A phenylalanine on a β-strand sat at the centre of the site on this target, a lipoate--protein ligase from the TACK group of archaea. A 91-residue minibinder was changed one mutant at a time, each made from the current lead. All structures and effects on binding described here were computed, and none was tested by experiment.

Target sequence: MSKTGFSIHKARKGLIKCRVEYDPSRKIILKVDITGDFFLYPEDSLSVLMDRLKGVSIDRNEIAKVIRDVFNEYKVSHPGIEIDDFVKVIYESTLGEVDA

Starting binder: GTQTVFFRFRKADGRRGLAVIDLPEEDADFDEADSEEAAEELALSLADRLLFGPDAASEFPSARDYRVSAEALERAMRRLFPGLELEVEVQ

Computed backbone of the complex, before any changes:
Amino acid sequence: MSKTGFSIHKARKGLIKCRVEYDPSRKIILKVDITGDFFLYPEDSLSVLMDRLKGVSIDRNEIAKVIRDVFNEYKVSHPGIEIDDFVKVIYESTLGEVDA
Amino acid sequence: GTQTVFFRFRKADGRRGLAVIDLPEEDADFDEADSEEAAEELALSLADRLLFGPDAASEFPSARDYRVSAEALERAMRRLFPGLELEVEVQ
């Protein structure tokens, strides 16, 4: 029932790789795994984000809102990458399975 | 494949951060001596991004361009940044 998608996105000073497990019939995110080459402050910012994305509707604006809310709440510093870089890579990972 | 190294770090001024670094998986042709030299170069490039922030049009090569083991990178980071408390996780 669930599907998995992958995307890679090159930001100005970083690389974001994303694996999303999602439910295509309910159009919701089940799990997000984010790796790559990047920096975030404070150190728990990434784990908070991945946890908060569980259950979120697969809608670019809804995903963006969650990311902005987390980054504002935790005063996340993200040198060299933008919030939209995360939005893009996460949303694109929900658009279907990607060939290996 | 790749392996991801997560550095949770605390700077001397108390700020805490996360560096996420993808490295290529080690293979049979992996040269440990070259890895130590490349790890120093990679660690120095991470300090630049850590210290000087996001402003610039230019790009750094990704960590995947370096044939560096997670262990070599950890050693280089600890040697070059002795005032930095590090916790390391490899996935």

That phenylalanine, target F39, was surrounded by binder F9, A19, L46, R49 and L50. The binder's second strand, through L18 and V20 to D22, formed backbone hydrogen bonds with target L40, F38 and G36. Salt bridges flanked this pairing, from binder D22 to target K17 and from binder R16 to target E43.

## Mutant 1: A63S

With A63S, predicted binding improved relative to the starting design. The loop alanine had only grazed target D37, whereas serine formed a hydrogen bond to it. A small hydroxyl probably suited this acidic neighbour by adding a polar contact with little bulk. The mutant became the current lead.

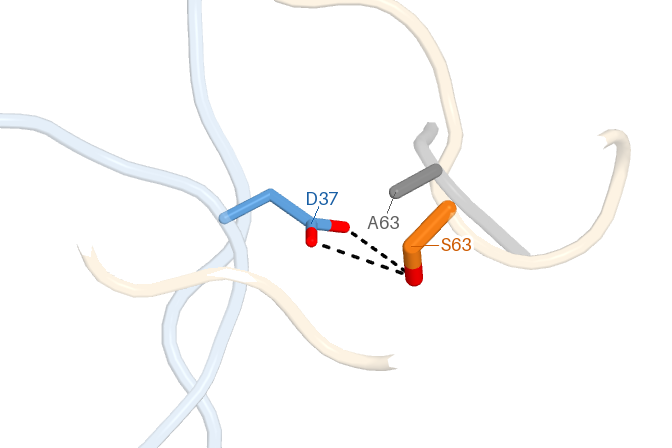
Binder A63S beside target D37, with the old side chain in gray, the new one in orange and target residues in blue. Here and below, any dashes link polar atoms that lie close in one sampled model; the text goes by what most predictions agree on, which may be fewer bonds.

## Mutant 2: D22E, F60I, S62P

D22E, F60I and S62P together were predicted to reduce affinity compared with the current lead. Glutamate kept the salt bridge to target K17 but lost the backbone bond to G36 and brought its charge near target D37. In the binder's loop, isoleucine only skimmed target D37, F38 and F39, against which F60 had packed, and position 62 made no steady contact either way. The set was dropped.

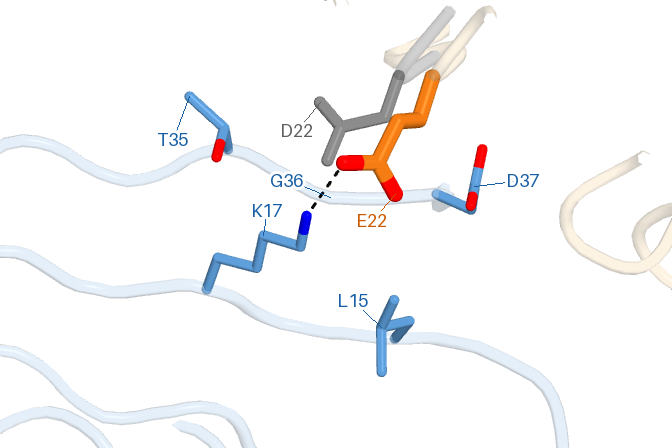
Binder D22E near target K17, G36 and D37.

## Mutant 3: R49F, G53A, F60A

With R49F, G53A and F60A, the modelled binder held the target less firmly. Phenylalanine preserved the contacts of helix residue R49 with target F39, Y41 and P79, while A53 lost the glycine's faint touch on target Y41. A60 met target K13 but gave up the ring's packing on D37 to F39, a plausible cost that was not isolated. The lead stayed as it was.

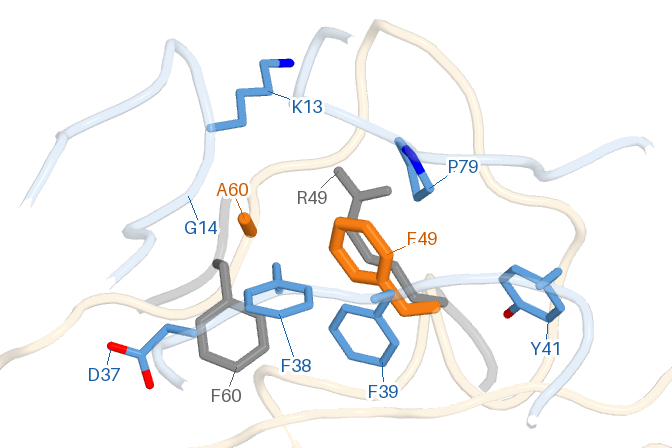
Binder R49F and F60A around target K13, D37, F39 and P79.

## Mutant 4: R8S, L50F, P54S

For R8S, L50F and P54S, predicted binding weakened sharply. No reliable complex emerged, leaving only the old contacts as a guide. Binder R8 had formed a salt bridge with target D44, L50 had packed on F39, and P54 had rested against Y41 and S77. Lost charge, crowding or a looser loop could each have contributed, and none of the replacements was kept.

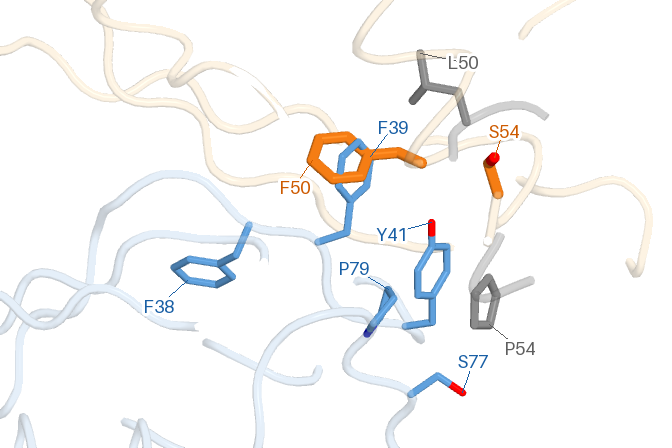
Binder P54S and L50F near target F39, Y41 and S77.

## Mutant 5: D22E

D22E alone was predicted to reduce affinity greatly and was rejected. The salt bridge to target K17 survived, but binder residues 21 and 22 both lost their backbone bonds to target G36. The extra methylene apparently carried the carboxylate too near target D37 and disturbed the strand pairing. The penalty exceeded that of mutant 2, whose loop replacements may have partly offset it.

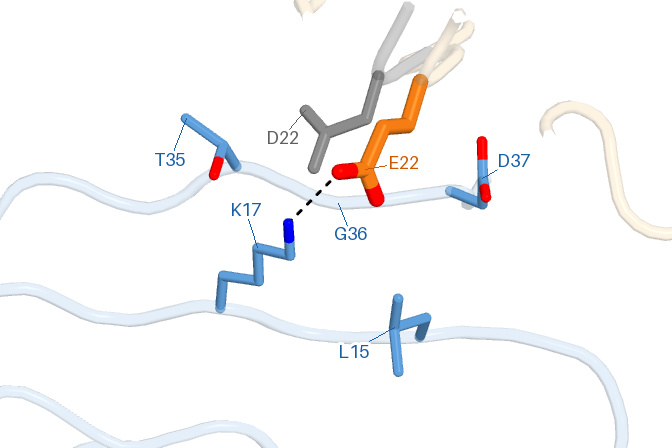
Binder D22E with target K17, T35, G36 and D37.

## Mutant 6: F6Y, L18H, E59N

With F6Y, L18H and E59N, the binder was expected to hold the target far less firmly, and its placement was uncertain. Binder L18 had packed against target E43 and L46, with F6 lightly touching the same leucine, while E59 had lain against target K13. More polar side chains may have suited the patch around the target's L46 poorly. The lead was retained.

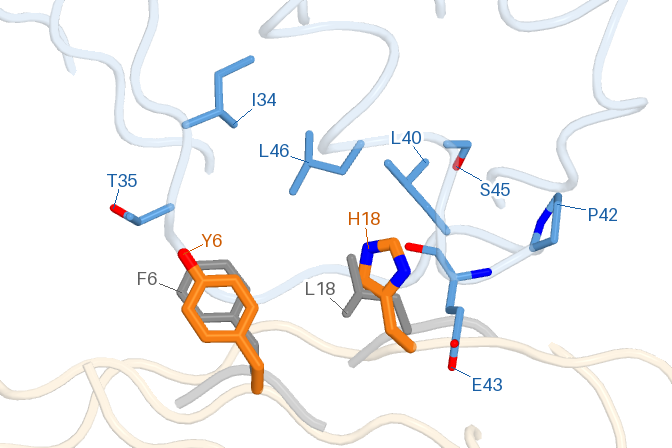
Binder L18H and F6Y near target T35, L40, E43 and L46.

## Mutant 7: L46F, S58L, S63Q

For L46F, S58L and S63Q, predicted binding improved greatly. The new phenylalanine in the binder's helix packed on target F39 as leucine had, perhaps offering a broader aromatic surface. Position 58 had no steady contact before or after, and Q63 gave up the hydrogen bond to target D37.

Elsewhere, binder K11 met target Y41, R15 bonded to S77 and R16 paired its backbone with E43, although the I21 bond to target G36 was lost. No single replacement could be credited, and all three entered the current lead.

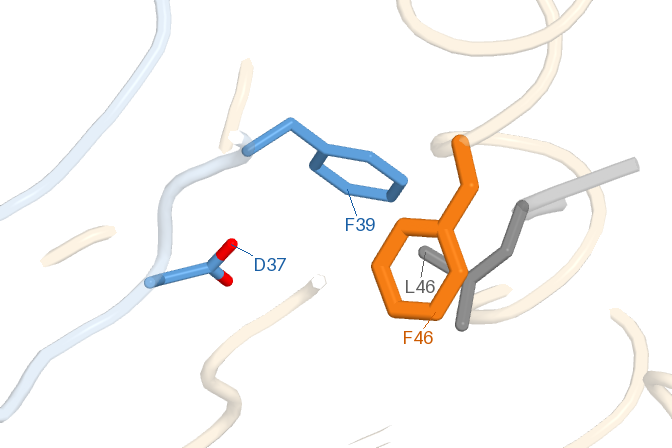
Binder L46F beside target D37 and F39.

## Mutant 8: K11R, L50I, Q63S

K11R, L50I and Q63S were predicted to enhance affinity over the current lead. Strand residue R11 touched target Y41 more lightly than lysine had, and I50 maintained the packing on target F39. The restored serine packed against target D37 and bonded to it through the binder's backbone.

Binder V20 also gained a backbone bond to target D37, while D48 reached K13 and R64 reached L15. The gain may have reflected this broader fit, and all three replacements were carried forward.

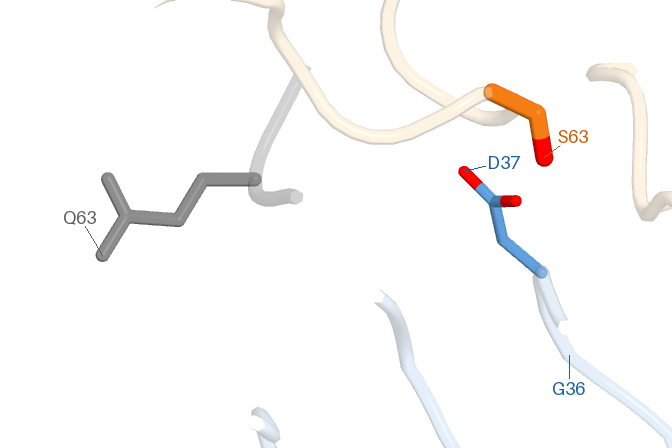
Binder Q63S beside target G36 and D37.

## Mutant 9: V20W, S45D, R49K

With V20W, S45D and R49K, the predicted hold was much weaker, and no dependable pose was found. Binder V20 had packed on target T35 and F38 within the paired strands, where tryptophan may have been too large. S45 had just brushed target K13, whereas R49 now had a salt bridge to target D37 at stake. The mutant was discarded.

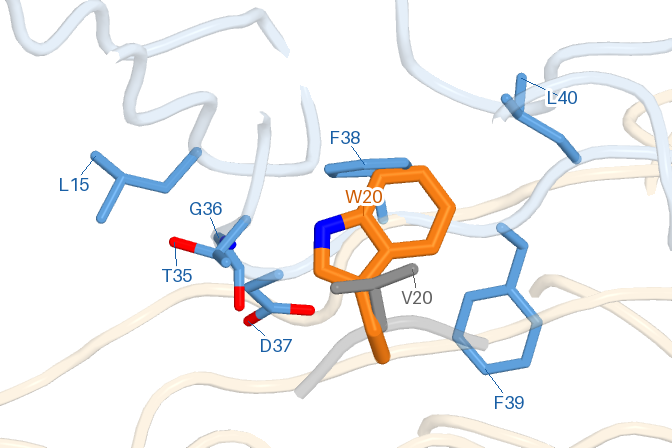
Binder V20W among target T35, D37, F38 and L40.

## Mutant 10: R49F, D55E, L84F

For R49F, D55E and L84F, predicted binding weakened markedly. F49 still packed on target F39 and P79 but could not reproduce the arginine's polar bonds to K13 and D37. Loop residue E55 lost the aspartate's salt bridge to target R12, and position 84 made no steady contact in either form. The missing charge pairs were a likely cause, and the lead stood.

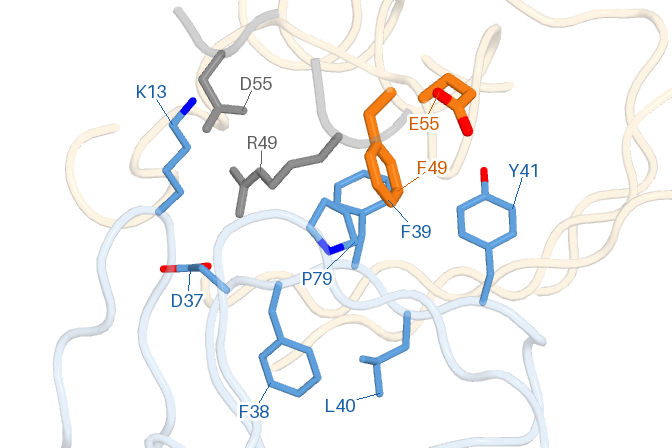
Binder R49F and D55E near target K13, D37, F39 and Y41.

## Mutant 11: A56E

A56E was predicted to reduce affinity substantially and was not kept. The loop alanine had barely reached target K13, and glutamate formed no steady contact despite its complementary charge. Farther away, binder V20 lost its backbone bond to target D37, and D22 its hydrogen bond to T35. The local contacts did not explain so large an effect.

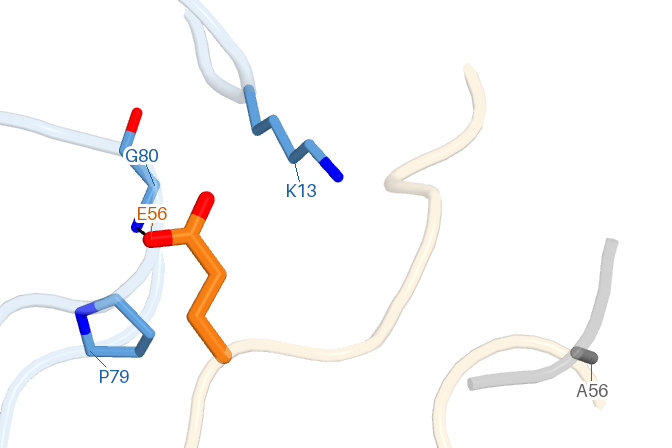
Binder A56E near target K13, P79 and G80.

## Mutant 12: F52V

With F52V, the modelled binder held the target much less firmly. The loop phenylalanine had packed on target Y41, which the shorter valine failed to engage. Binder D48 and R49 also lost their packing on target K13, suggesting that the ring helped position the neighbouring helix. F52 stayed in the lead.

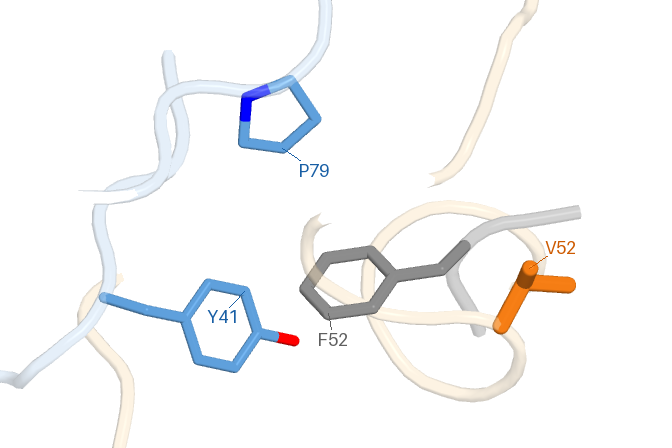
Binder F52V beside target Y41 and P79.

## Mutant 13: L18R, R49A, D55N

For L18R, R49A and D55N, predicted binding weakened severely, without a trustworthy pose. The set put a charge where binder L18 had packed on target L46 and removed the charges that had paired with target D37 and R12. Any of these could have mattered, and none was adopted.

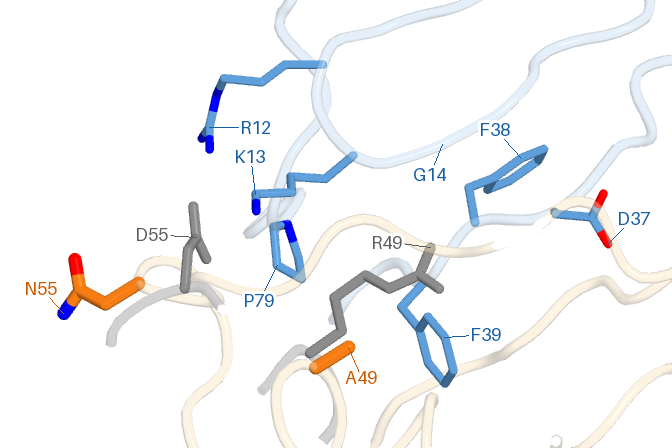
Binder R49A and D55N near target R12, K13, D37 and F39.

## Mutant 14: R49K

R49K alone was predicted to reduce affinity greatly. Lysine retained the packing on target F39 and the backbone bond to Y41, but lost the salt bridge to D37 and the contacts with K13 and P79. Positive charge was evidently not enough: arginine's flat guanidinium group can probably bond in several directions while packing nearby. R49 was retained.

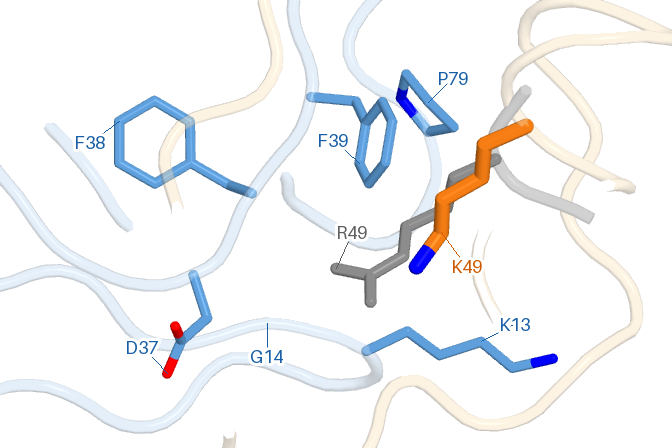
Binder R49K among target K13, D37, F39 and P79.

## Mutant 15: R8H, L18I, R49Y

With R8H, L18I and R49Y, the binder's computed hold was far weaker. H8 still hydrogen-bonded to target E43, and I18 kept its backbone bond to target L40 but no longer packed on the target's L46. Y49, like F49 in mutant 10, covered target F39 and P79 while forfeiting the bonds to K13 and D37. That shared loss may have contributed, and the lead was unchanged.

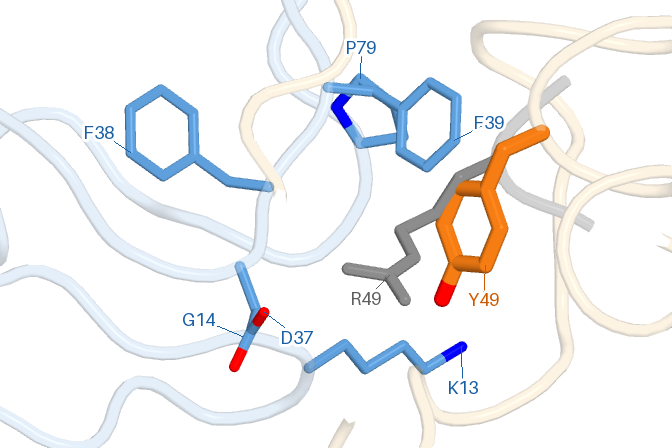
Binder R49Y among target K13, D37, F39 and P79.

## Mutant 16: G17A, L18F, D55S

For G17A, L18F and D55S, predicted binding fell steeply, and the binder could not be placed with confidence. Binder G17 had lain lightly along target L40 to E43, so added bulk there and at L18 may have crowded the strand pairing. Serine also removed the charge that had paired with target R12. The set was rejected.

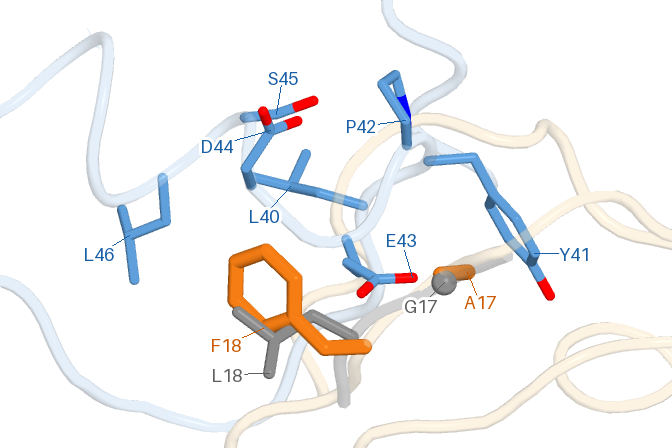
Binder L18F and G17A along target L40 to L46.

## Mutant 17: G17I, D22S, L58M

G17I, D22S and L58M were predicted to reduce affinity greatly, again with no reliable complex. Isoleucine added a branched side chain at the glycine position, and serine could not supply the salt bridge from binder D22 to target K17. L58 had made no steady contact. The effects could not be separated, and the lead remained.

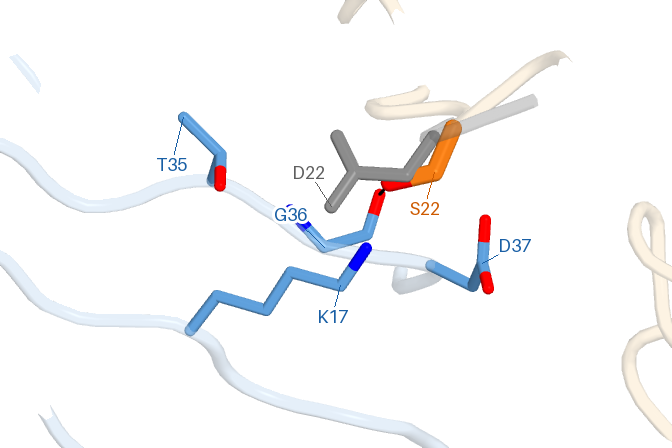
Binder D22S near target K17, T35, G36 and D37.

## Mutant 18: A19W

With A19W, the binder was expected to hold the target far less firmly. Tryptophan packed on target F39 as alanine had, but on either side, binder R16 and V20 lost their backbone bonds to target E43 and D37. The large ring probably displaced the strand, and it was not kept.

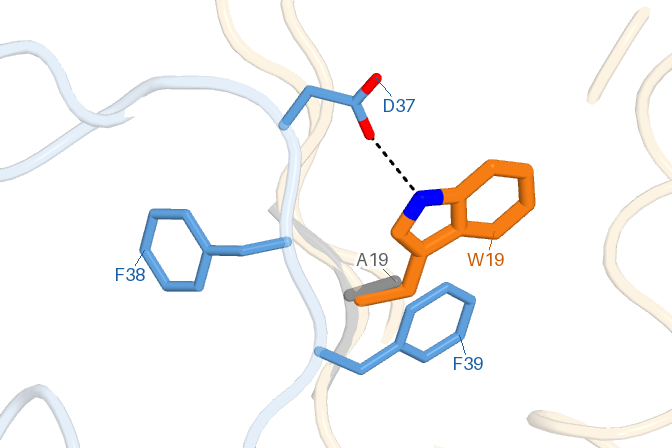
Binder A19W beside target D37, F38 and F39.

## What the target favored

The best design was mutant 8, carrying K11R, L46F, L50I, S58L and A63S. Its interface was modelled with confidence, and it was predicted to bind far better than the starting design.

Final binder: GTQTVFFRFRRADGRRGLAVIDLPEEDADFDEADSEEAAEELALSFADRILFGPDAALEFPSSRDYRVSAEALERAMRRLFPGLELEVEVQ

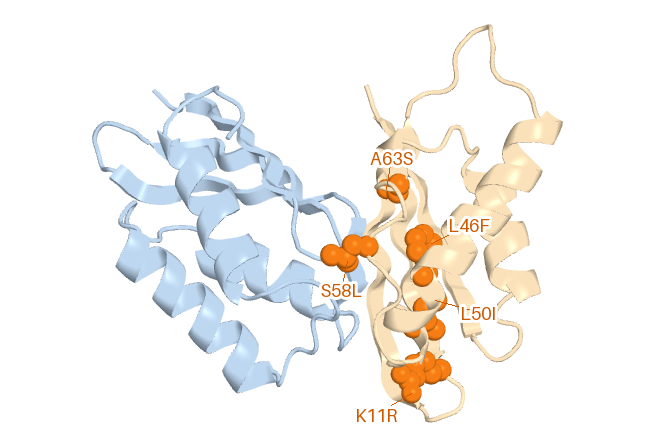
The final complex, with the target in pale blue, the binder in pale orange and side chains that differ from the start as orange spheres.

The predictions favored a binder strand paired closely with the target between G36 and E43. That strand did best with alanine at 19 and the short aspartate at 22, facing target K17. G17, L18 and V20 also appeared worth keeping, although they were changed only in combinations.

Around target F39, the favored design placed nonpolar F9, F46 and I50, with the aromatic F52 against target Y41. Arginine at binder position 49 linked this core to target K13 and D37. At the rim, binder D48, D55 and R16 paired with target K13, R12 and E43, respectively, and a small serine at 63 fitted beside target D37.

The predictions argued against adding bulk to the paired strand, shrinking F52 or placing glutamate at 56. They also cautioned against assuming that equal charges were interchangeable: neither glutamate for D22 nor lysine for R49 preserved the modelled fit.